Part of the surface of the glutathione S-transferase from Clytia hemisphaerica poses a mixed chemical problem. Its helices present nonpolar side chains next to acidic and basic ones, with strands and loops alongside, so a binder has to cover hydrocarbon without stranding polar groups away from water. Here a nanobody was altered in successive rounds, each made on the running best and compared with it. All structures and outcomes were computed, and none came from a laboratory measurement of binding.

Target sequence: MAPKYVHHYLDASARGDPIRIVFYAAGVEFEEKLYTFACMPKIKADEKTFPLGQVPALQIDGESYVQSHAILRYLGNEFNLYGMCNKQKLVIDEILYTLLDLEDQSFPTFFFTPKCQKDEKLKKLHDYAVRAYKMFEGILQKNNKGKEYFVGNKLSIADLHLVISLETLKLRLH

Starting nanobody: QVQLVESGGGLVQAGGSLRLSCAASGSDGRILVMGWYRQAPGKQRELVAAIILGRFLRYADSVKGRFTLSRDNAKNTVYLQMNSLKPEDTAVYYCNVLARRPYWGQGTQVTVSS

Backbone model:
Amino acid sequence: MAPKYVHHYLDASARGDPIRIVFYAAGVEFEEKLYTFACMPKIKADEKTFPLGQVPALQIDGESYVQSHAILRYLGNEFNLYGMCNKQKLVIDEILYTLLDLEDQSFPTFFFTPKCQKDEKLKKLHDYAVRAYKMFEGILQKNNKGKEYFVGNKLSIADLHLVISLETLKLRLH
Amino acid sequence: QVQLVESGGGLVQAGGSLRLSCAASGSDGRILVMGWYRQAPGKQRELVAAIILGRFLRYADSVKGRFTLSRDNAKNTVYLQMNSLKPEDTAVYYCNVLARRPYWGQGTQVTVSS
Repeated sequence: MAPKYVHHYLDASARGDPIRIVFYAAGVEFEEKLYTFACMPKIKADEKTFPLGQVPALQIDGESYVQSHAILRYLGNEFNLYGMCNKQKLVIDEILYTLLDLEDQSFPTFFFTPKCQKDEKLKKLHDYAVRAYKMFEGILQKNNKGKEYFVGNKLSIADLHLVISLETLKLRLH
Repeated sequence: QVQLVESGGGLVQAGGSLRLSCAASGSDGRILVMGWYRQAPGKQRELVAAIILGRFLRYADSVKGRFTLSRDNAKNTVYLQMNSLKPEDTAVYYCNVLARRPYWGQGTQVTVSS
């Protein structure tokens, strides 16, 4: 019997987008509940659905799980989007956690940094992004028999998350 | 908001071909997925084909090799070329676009007679 999935996230393009995309890439049905920022007090109050008072959260047969990258790795494994062997999973995780570092730096830099500090933080973000994307390019080049895939010979959560993160970073650095 | 205009359905004999189109207009942030689902009477809606992030094509196993999804980026239009149609392909076909919110077309009937 297939699990019932309910994905809870904000009505915004952010960390919830990779999770949504994994469901579509697998062709797996899910329900999605989108919240506005004004809903945050209700989210923080509902500890059953939101154990950390945060989004995203994924319900699997009614039980809630949190942390976007934990959810991604779980779904990647369930939907065969997480490599074919342990070393491939290592490379996928390397990409995912580098993207997480980029997002953790990007969001505060663009939305919570005083103007007088923004140039220094933007430089740090830019320098790390250049280094990270150089590493990603190297991984892709080493995997030339996989054509356009970063790992192995098929689509994985690394491909999906990287494309989303690149597009988001381009919009923010513009 | 995104509005979807579907066309191209109809009645066709087994072995025939149809081409569905779906034009998306308006905006709701970034378009993440464009594609087609179908629902036959008494069955669950199922994925037929999708283009993900403008580059990753996915097809249901039942249509691989027979259906081809393509996109006209200039028109924000996705096309489903359906060849070698079988009676089992009979369903209402829905255009689907995922942006900030999911959007669904009104559905277009495809009927494949033997």

Residues are numbered sequentially along each chain, not by an antibody scheme. In the starting model, the binder's CDR2 lay against target residues I21, A25, L155, D159, L160, V163 and I164. CDR1 reached from the target's D17, I21 and Y24 across to I164 and E167, while CDR3 met its R20, Y24 and L34.

## Round 1: F56M

The binder's F56, in CDR2, rested against the target's L155, D159, L160 and V163. With F56M, the modelled interface deteriorated sharply. The variant could not be placed reliably, so it had no contacts to interpret. Methionine is nonpolar but flexible, and may have been a poor substitute for a broad, rigid ring.

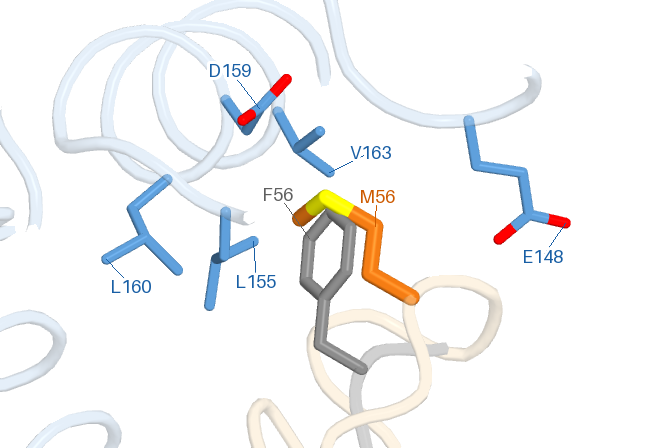
F56M near target residues L155, D159, L160 and V163, with the old side chain in gray, the new one in orange and the target's residues in blue. Here and below, any dashes link polar atoms that lie close in one sampled model; the text counts only contacts that most of the models share.

## Round 2: F56Y

F56Y added a hydroxyl to the same ring, which lay on the target's L155, D159, L160 and V163. The calculation rated the two designs about equally, and F56 was retained. Tyrosine kept the target's L155 and L160 and reached Y149, but gave up D159 and V163. The aromatic ring probably preserved the essential packing, with no evident benefit from the hydroxyl.

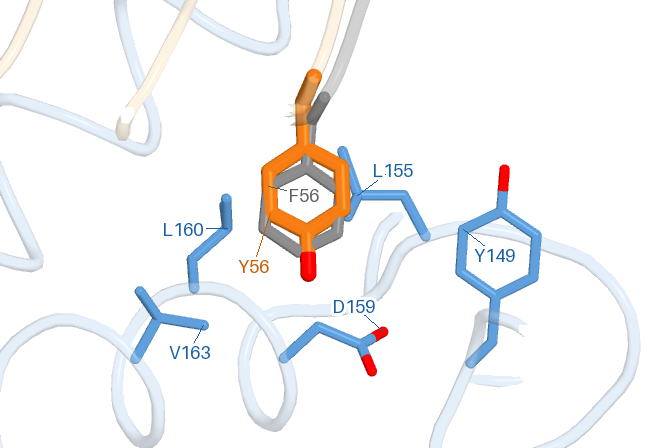
F56Y with target residues Y149, L155, D159, L160 and V163.

## Round 3: F56V

Next, F56V put a short, branched side chain in place of the ring spanning the target's L155, D159, L160 and V163. This variant was much less likely to bind, by the model. Valine touched only the target's L155, which suggests that it was too small to cover the patch.

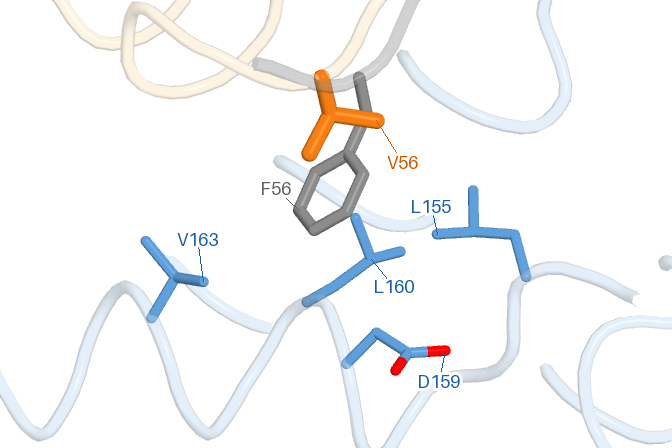
F56V beside target residues L155, D159, L160 and V163.

## Round 4: R58K

The binder's R58, also in CDR2, lay against the target's A25 and hydrogen-bonded to its backbone. R58K performed about as well in silico and was not carried forward. Lysine still touched A25 but lacked the hydrogen bond. Elsewhere, the binder's I52 gained the target's Y24, and its framework residue L47 left the target's G27. The hydrogen bond thus seemed dispensable, at least with another long, positive side chain in place.

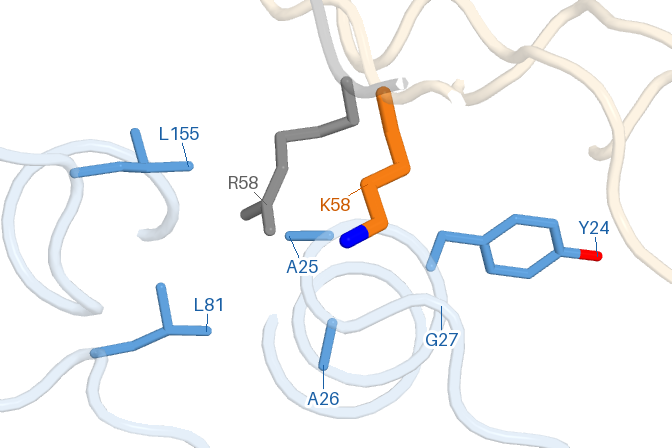
R58K with target residues Y24, A25, A26 and G27.

## Round 5: F56L

F56L placed leucine where the binder's phenylalanine met the target's L155, D159, L160 and V163. The calculation strongly disfavored it and yielded no dependable arrangement of the complex. Taken with methionine and valine, this implied that nonpolar character was insufficient at position 56, and that the size or flatness of a ring mattered.

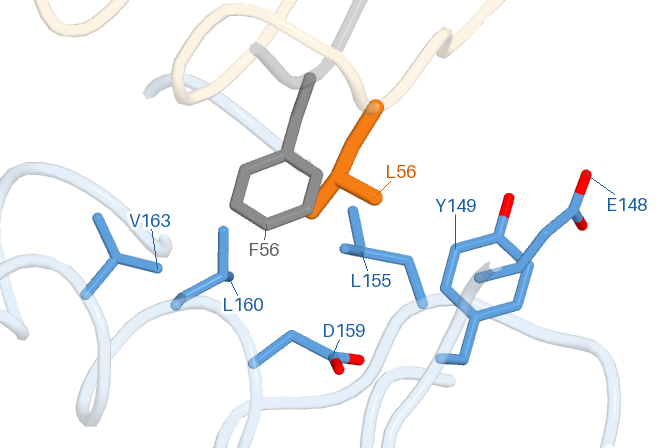
F56L among target residues L155, D159, L160 and V163.

## Round 6: I52L

In CDR2, the binder's I52 touched the helical target residues I21 and A25. The modelled interface improved with I52L, which became the running best. Leucine kept A25 but no longer touched I21, so its own contacts did not explain the gain. Moving the branch point one carbon away from the backbone may have let the loop settle more comfortably while keeping the same nonpolar volume.

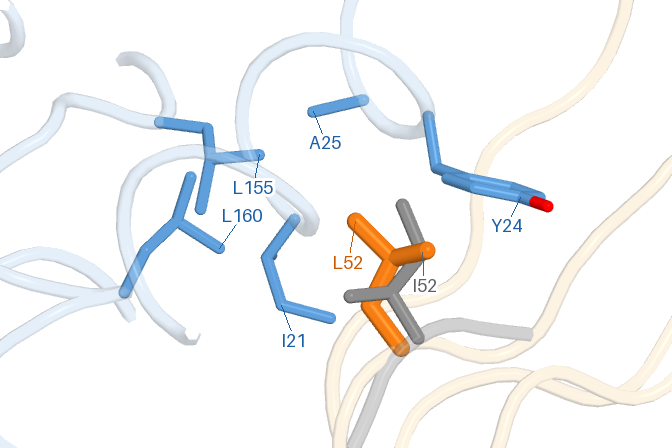
I52L with target residues I21, Y24 and A25.

## Round 7: L52R

L52R introduced a long, charged side chain where the binder's new leucine lay against the target's A25. It underperformed in silico by a wide margin, and the model found no credible placement for it. A likely reason is that the guanidinium group was costly to accommodate on a largely nonpolar stretch of helix.

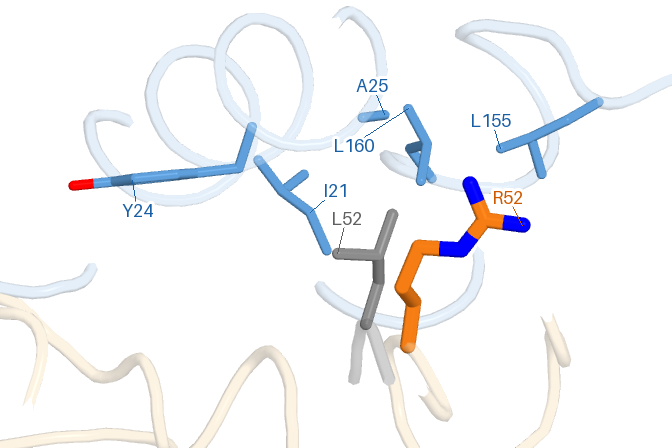
L52R near target residues I21, Y24, A25 and L160.

## Round 8: R100Y

The binder's R100, in CDR3, hydrogen-bonded through its backbone to the target's R20. R100Y was disfavored by the calculation. Tyrosine kept that bond and added contacts with the target's D11, A12 and L34, while the binder's V33 and L52 gained the target's I21 and F56 gained its Y149.

However, the binder's A99 lost its backbone bond to R20, R101 lost the salt bridge it made with the target's D11 in the running best, and L32 left I21. The ring may have displaced CDR3, buying new packing at the expense of more valuable polar interactions.

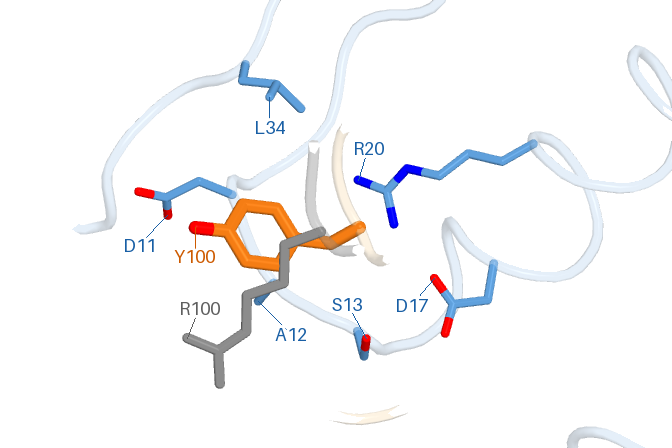
R100Y with target residues D11, A12, R20 and L34.

## Round 9: F56M and R58Y

F56M was paired with R58Y. In the running best, the binder's F56 covered the target's L155, D159, L160 and V163, while R58 touched L155 and hydrogen-bonded to the backbone of A25. The pair was far less likely to bind, by the model, and no trustworthy complex emerged. F56M alone had behaved similarly in the starting design, so losing that ring may have been sufficient. The effect of tyrosine at 58 could not be separated.

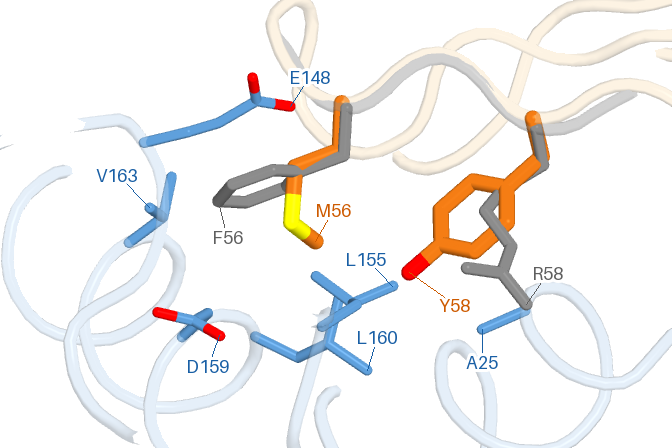
The F56M, R58Y variant laid onto the earlier design's pose, with target residues A25, L155, D159, L160 and V163.

## Round 10: R30N and L52P

This round combined R30N in CDR1 with L52P in CDR2. In the running best, the binder's R30 formed a salt bridge with the target's D17 and hydrogen bonds to T168 and the I164 backbone, while L52 touched the target's A25. The modelled interface deteriorated.

Asparagine instead bonded to the backbone of the target's E167 and touched L171, and proline lay against the target's Y24. The binder's L32 lost I21, F56 lost D159, and R58 lost its bond to the A25 backbone. Removing the charge or constraining CDR2 with proline could each have contributed, but neither change was tested alone.

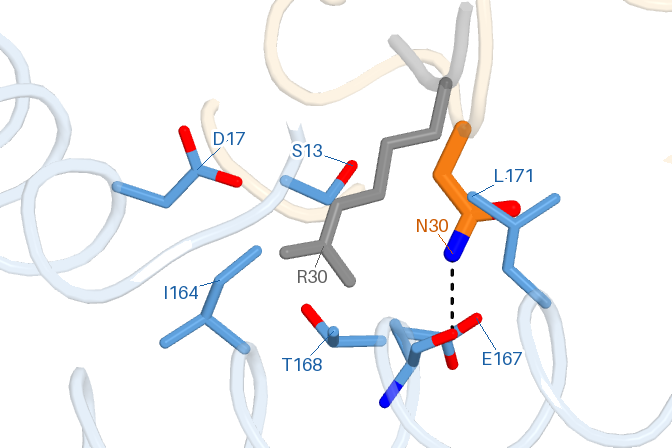
R30N with target residues D17, I164, E167, T168 and L171.

## Round 11: L52Y

L52Y exchanged the binder's leucine, next to the target's A25, for a large aromatic residue. The result was strongly disfavored by the calculation. Tyrosine touched both Y24 and A25 of the target, but the binder's V33 lost Y24, F56 lost L160, and R101 lost its salt bridge with D11. Losses in every CDR suggested that the ring was too bulky and shifted the nanobody on the surface.

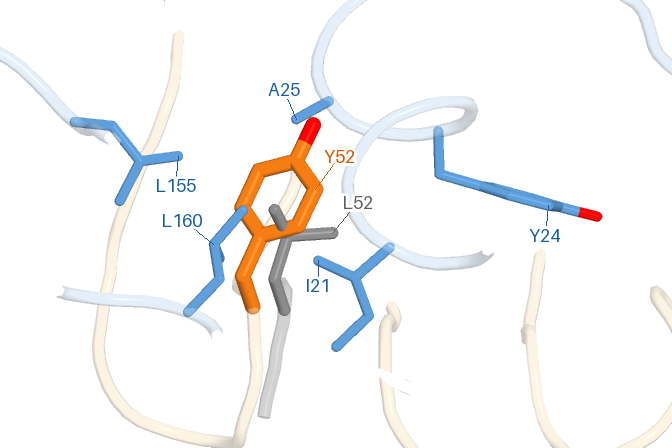
L52Y beside target residues I21, Y24 and A25.

## Round 12: F56R

F56R put a positive charge in place of the binder's ring on the target's L155, D159, L160 and V163. The variant fell far short of the running best in silico, and its position on the target was left uncertain. Although the target's D159 offered a possible partner for arginine, that apparently could not replace aromatic coverage of the nonpolar residues around it.

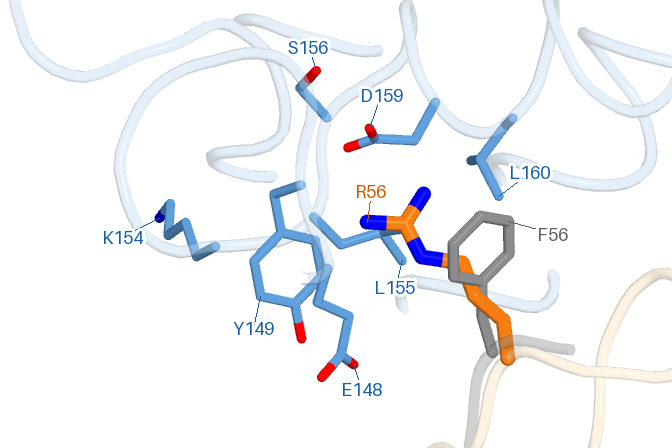
The F56R variant laid onto the earlier design's pose, near target residues L155, D159 and L160.

## Round 13: L52K

With L52K, lysine replaced the binder's leucine at the target's A25. By the model, binding became much less likely, and no reliable bound structure was obtained. The resemblance to L52R supported the inference that a long, positively charged side chain was unsuited to this nonpolar spot.

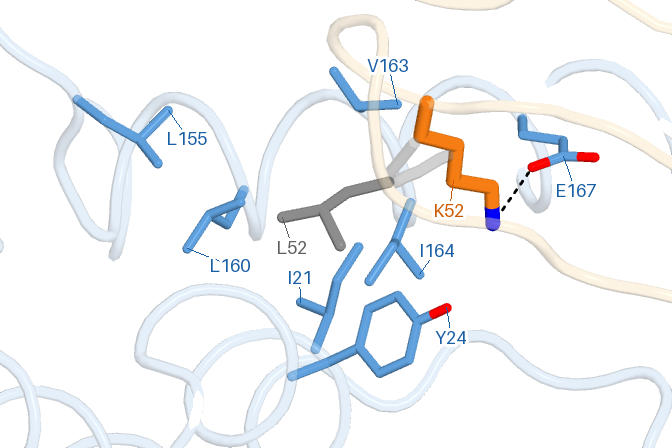
L52K with target residues I21, Y24, L160, V163 and I164.

## Round 14: F56M and R58I

F56M was combined with R58I, altering both the binder's ring on the target's L155, D159, L160 and V163 and its arginine at L155 and the A25 backbone. The modelled interface deteriorated severely, leaving no placement firm enough to analyze. Every variant with methionine at 56 so far had fared this way, so the round said little about isoleucine at 58.

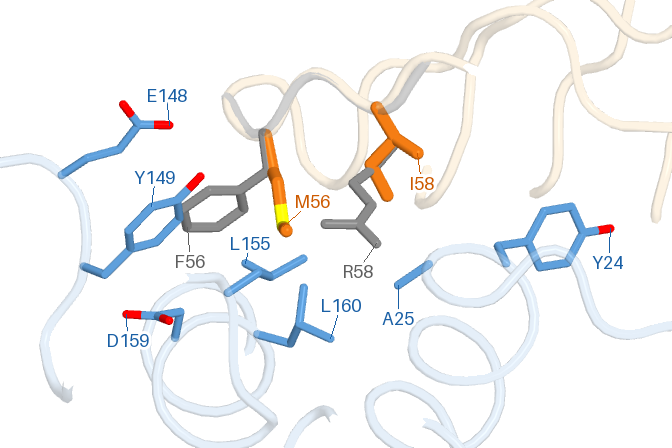
The F56M, R58I variant laid onto the earlier design's pose, with target residues A25, L155, D159 and L160.

## Round 15: P102R

The binder's P102, in CDR3, only grazed the target's Y24. P102R outperformed the running best in silico and replaced it. Arginine formed a salt bridge with the target's E29, hydrogen-bonded to Y24 and the F30 backbone, and lay against F30. The binder's N96 also gained a hydrogen bond to Y24, and L52 picked up the target's I21.

The gain plausibly arose because arginine could reach polar partners that proline could neither approach nor donate hydrogen bonds to. Releasing proline's backbone constraint may also have helped.

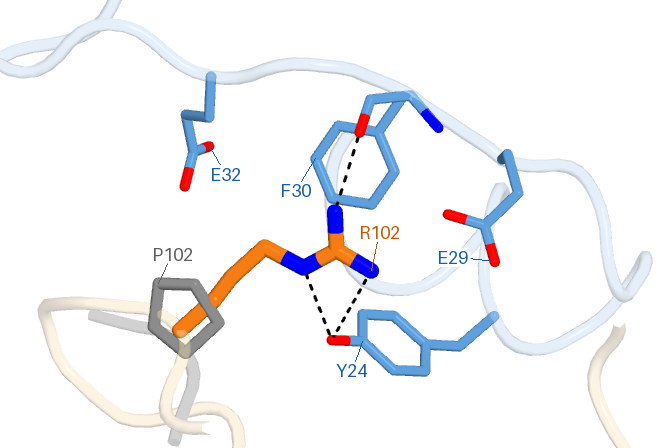
P102R with target residues Y24, E29, F30 and E32.

## Round 16: R100G and R101G

R100G and R101G removed neighboring side chains from CDR3. The binder's R100 had bonded through its backbone to the target's R20, while R101 had formed a salt bridge with the target's D11 and touched L34. The calculation favored the double change, and it became the running best.

G100 preserved the backbone bond, which needs no side chain. G101 only brushed R20 and L34, the D11 salt bridge was gone, and the binder's R58 left the target's L155. These contacts did not account for the improvement. Greater backbone freedom, or less positive charge near R20, might have helped, but neither glycine could be credited individually.

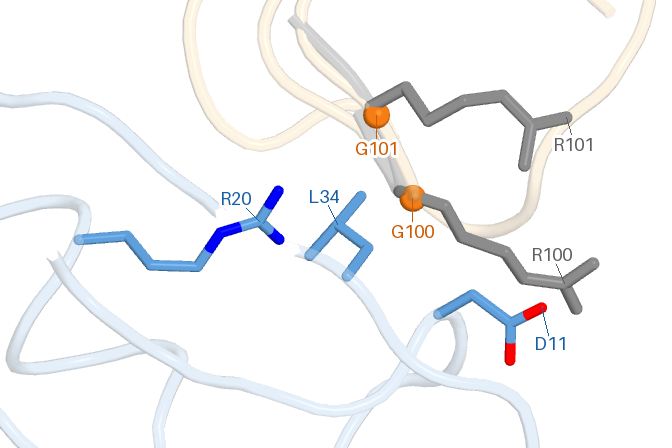
R100G and R101G with target residues D11, R20 and L34.

## Round 17: R30F and N96I

R30F in CDR1 was made together with N96I in CDR3. By this stage the binder's R30 made only marginal contact with the target's S13, I164, E167 and T168, whereas N96 hydrogen-bonded to the target's Y24. The variant underperformed heavily in silico.

Phenylalanine lay against E167, isoleucine touched Y24 without a hydrogen bond, and the binder's R102 no longer rested against the target's F30. Disturbing the polar network around Y24 was one possible cause, and setting a nonpolar ring beside a glutamate was another. The round could not distinguish them.

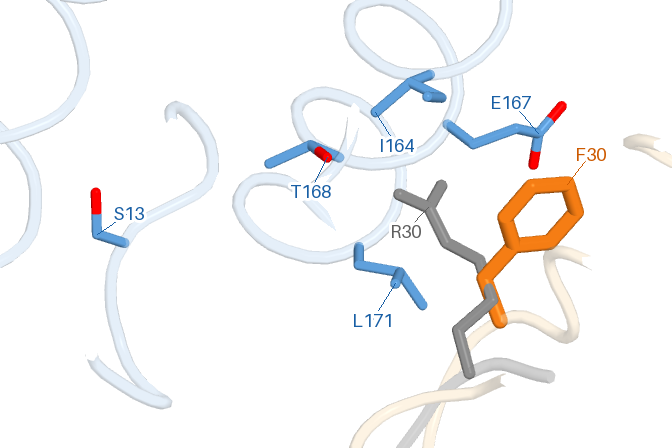
R30F near target residues S13, I164, E167 and T168.

## Round 18: L52V

L52V shortened the binder's leucine, which now touched the target's I21, Y24 and A25. The change made binding less likely, by the model, and leucine was kept. Valine retained only I21, and the binder's L32 lost that same target residue. A new salt bridge from the binder's R30 to the target's E167 and a contact from R58 to A25 did not make up the difference. Valine was probably too short, and it shares the branching near the backbone of isoleucine, which had also trailed leucine.

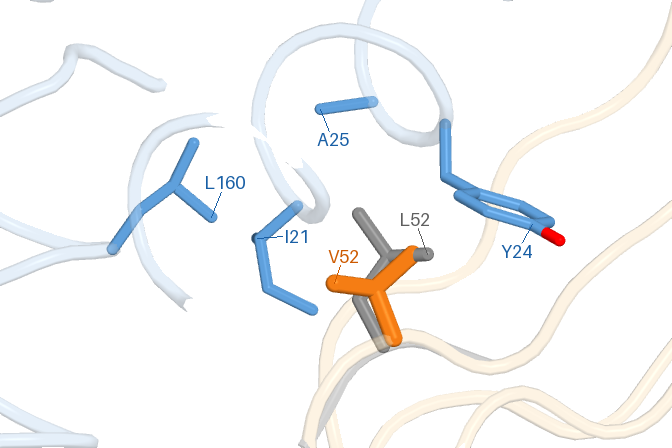
L52V with target residues I21, Y24, A25 and L160.

## The resulting design

The overall best was the design from round 16, carrying I52L, R100G, R101G and P102R. It far outperformed the starting nanobody in silico, and its interface was predicted with confidence.

Final nanobody: QVQLVESGGGLVQAGGSLRLSCAASGSDGRILVMGWYRQAPGKQRELVAAILLGRFLRYADSVKGRFTLSRDNAKNTVYLQMNSLKPEDTAVYYCNVLAGGRYWGQGTQVTVSS

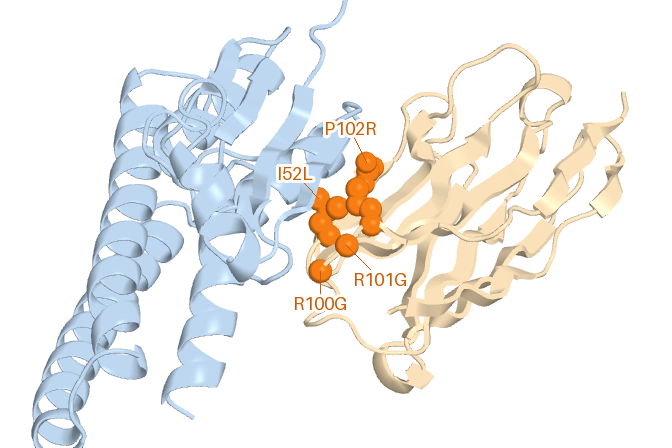
The whole final complex, with the target in pale blue, the binder in pale orange and the side chains that differ from the start as orange spheres.

## What the predictions favor

The predictions favored a closely fitted, nonpolar CDR2. Binder position 56 called for an aromatic ring over the target's L155 and L160, with phenylalanine and tyrosine about equal. Position 52 did best with leucine against the target's I21, Y24 and A25. The binder's L53 covered the target's I21, L160, V163 and I164, and L32, V33, Y37, L47 and L98 added packing around I21 and Y24, although none of these binder residues was varied. Position 58 accepted lysine as well as arginine.

In CDR3, the calculation favored backbone hydrogen bonds from positions 99 and 100 to the target's R20, with glycines at 100 and 101 as a pair. It also favored arginine at 102, whose bonds to the target's Y24 and F30 backbone persisted in the final model although the E29 salt bridge did not. The binder's N96 appeared to support this network, but was never changed alone.

The changes to avoid, by these predictions, were methionine, leucine, valine or arginine at 56, a positive charge, a bulky ring or a shorter side chain at 52, and tyrosine at 100. The pairs R30N with L52P and R30F with N96I were also disfavored. Added contacts were an unreliable guide when they came at the cost of neighboring ones.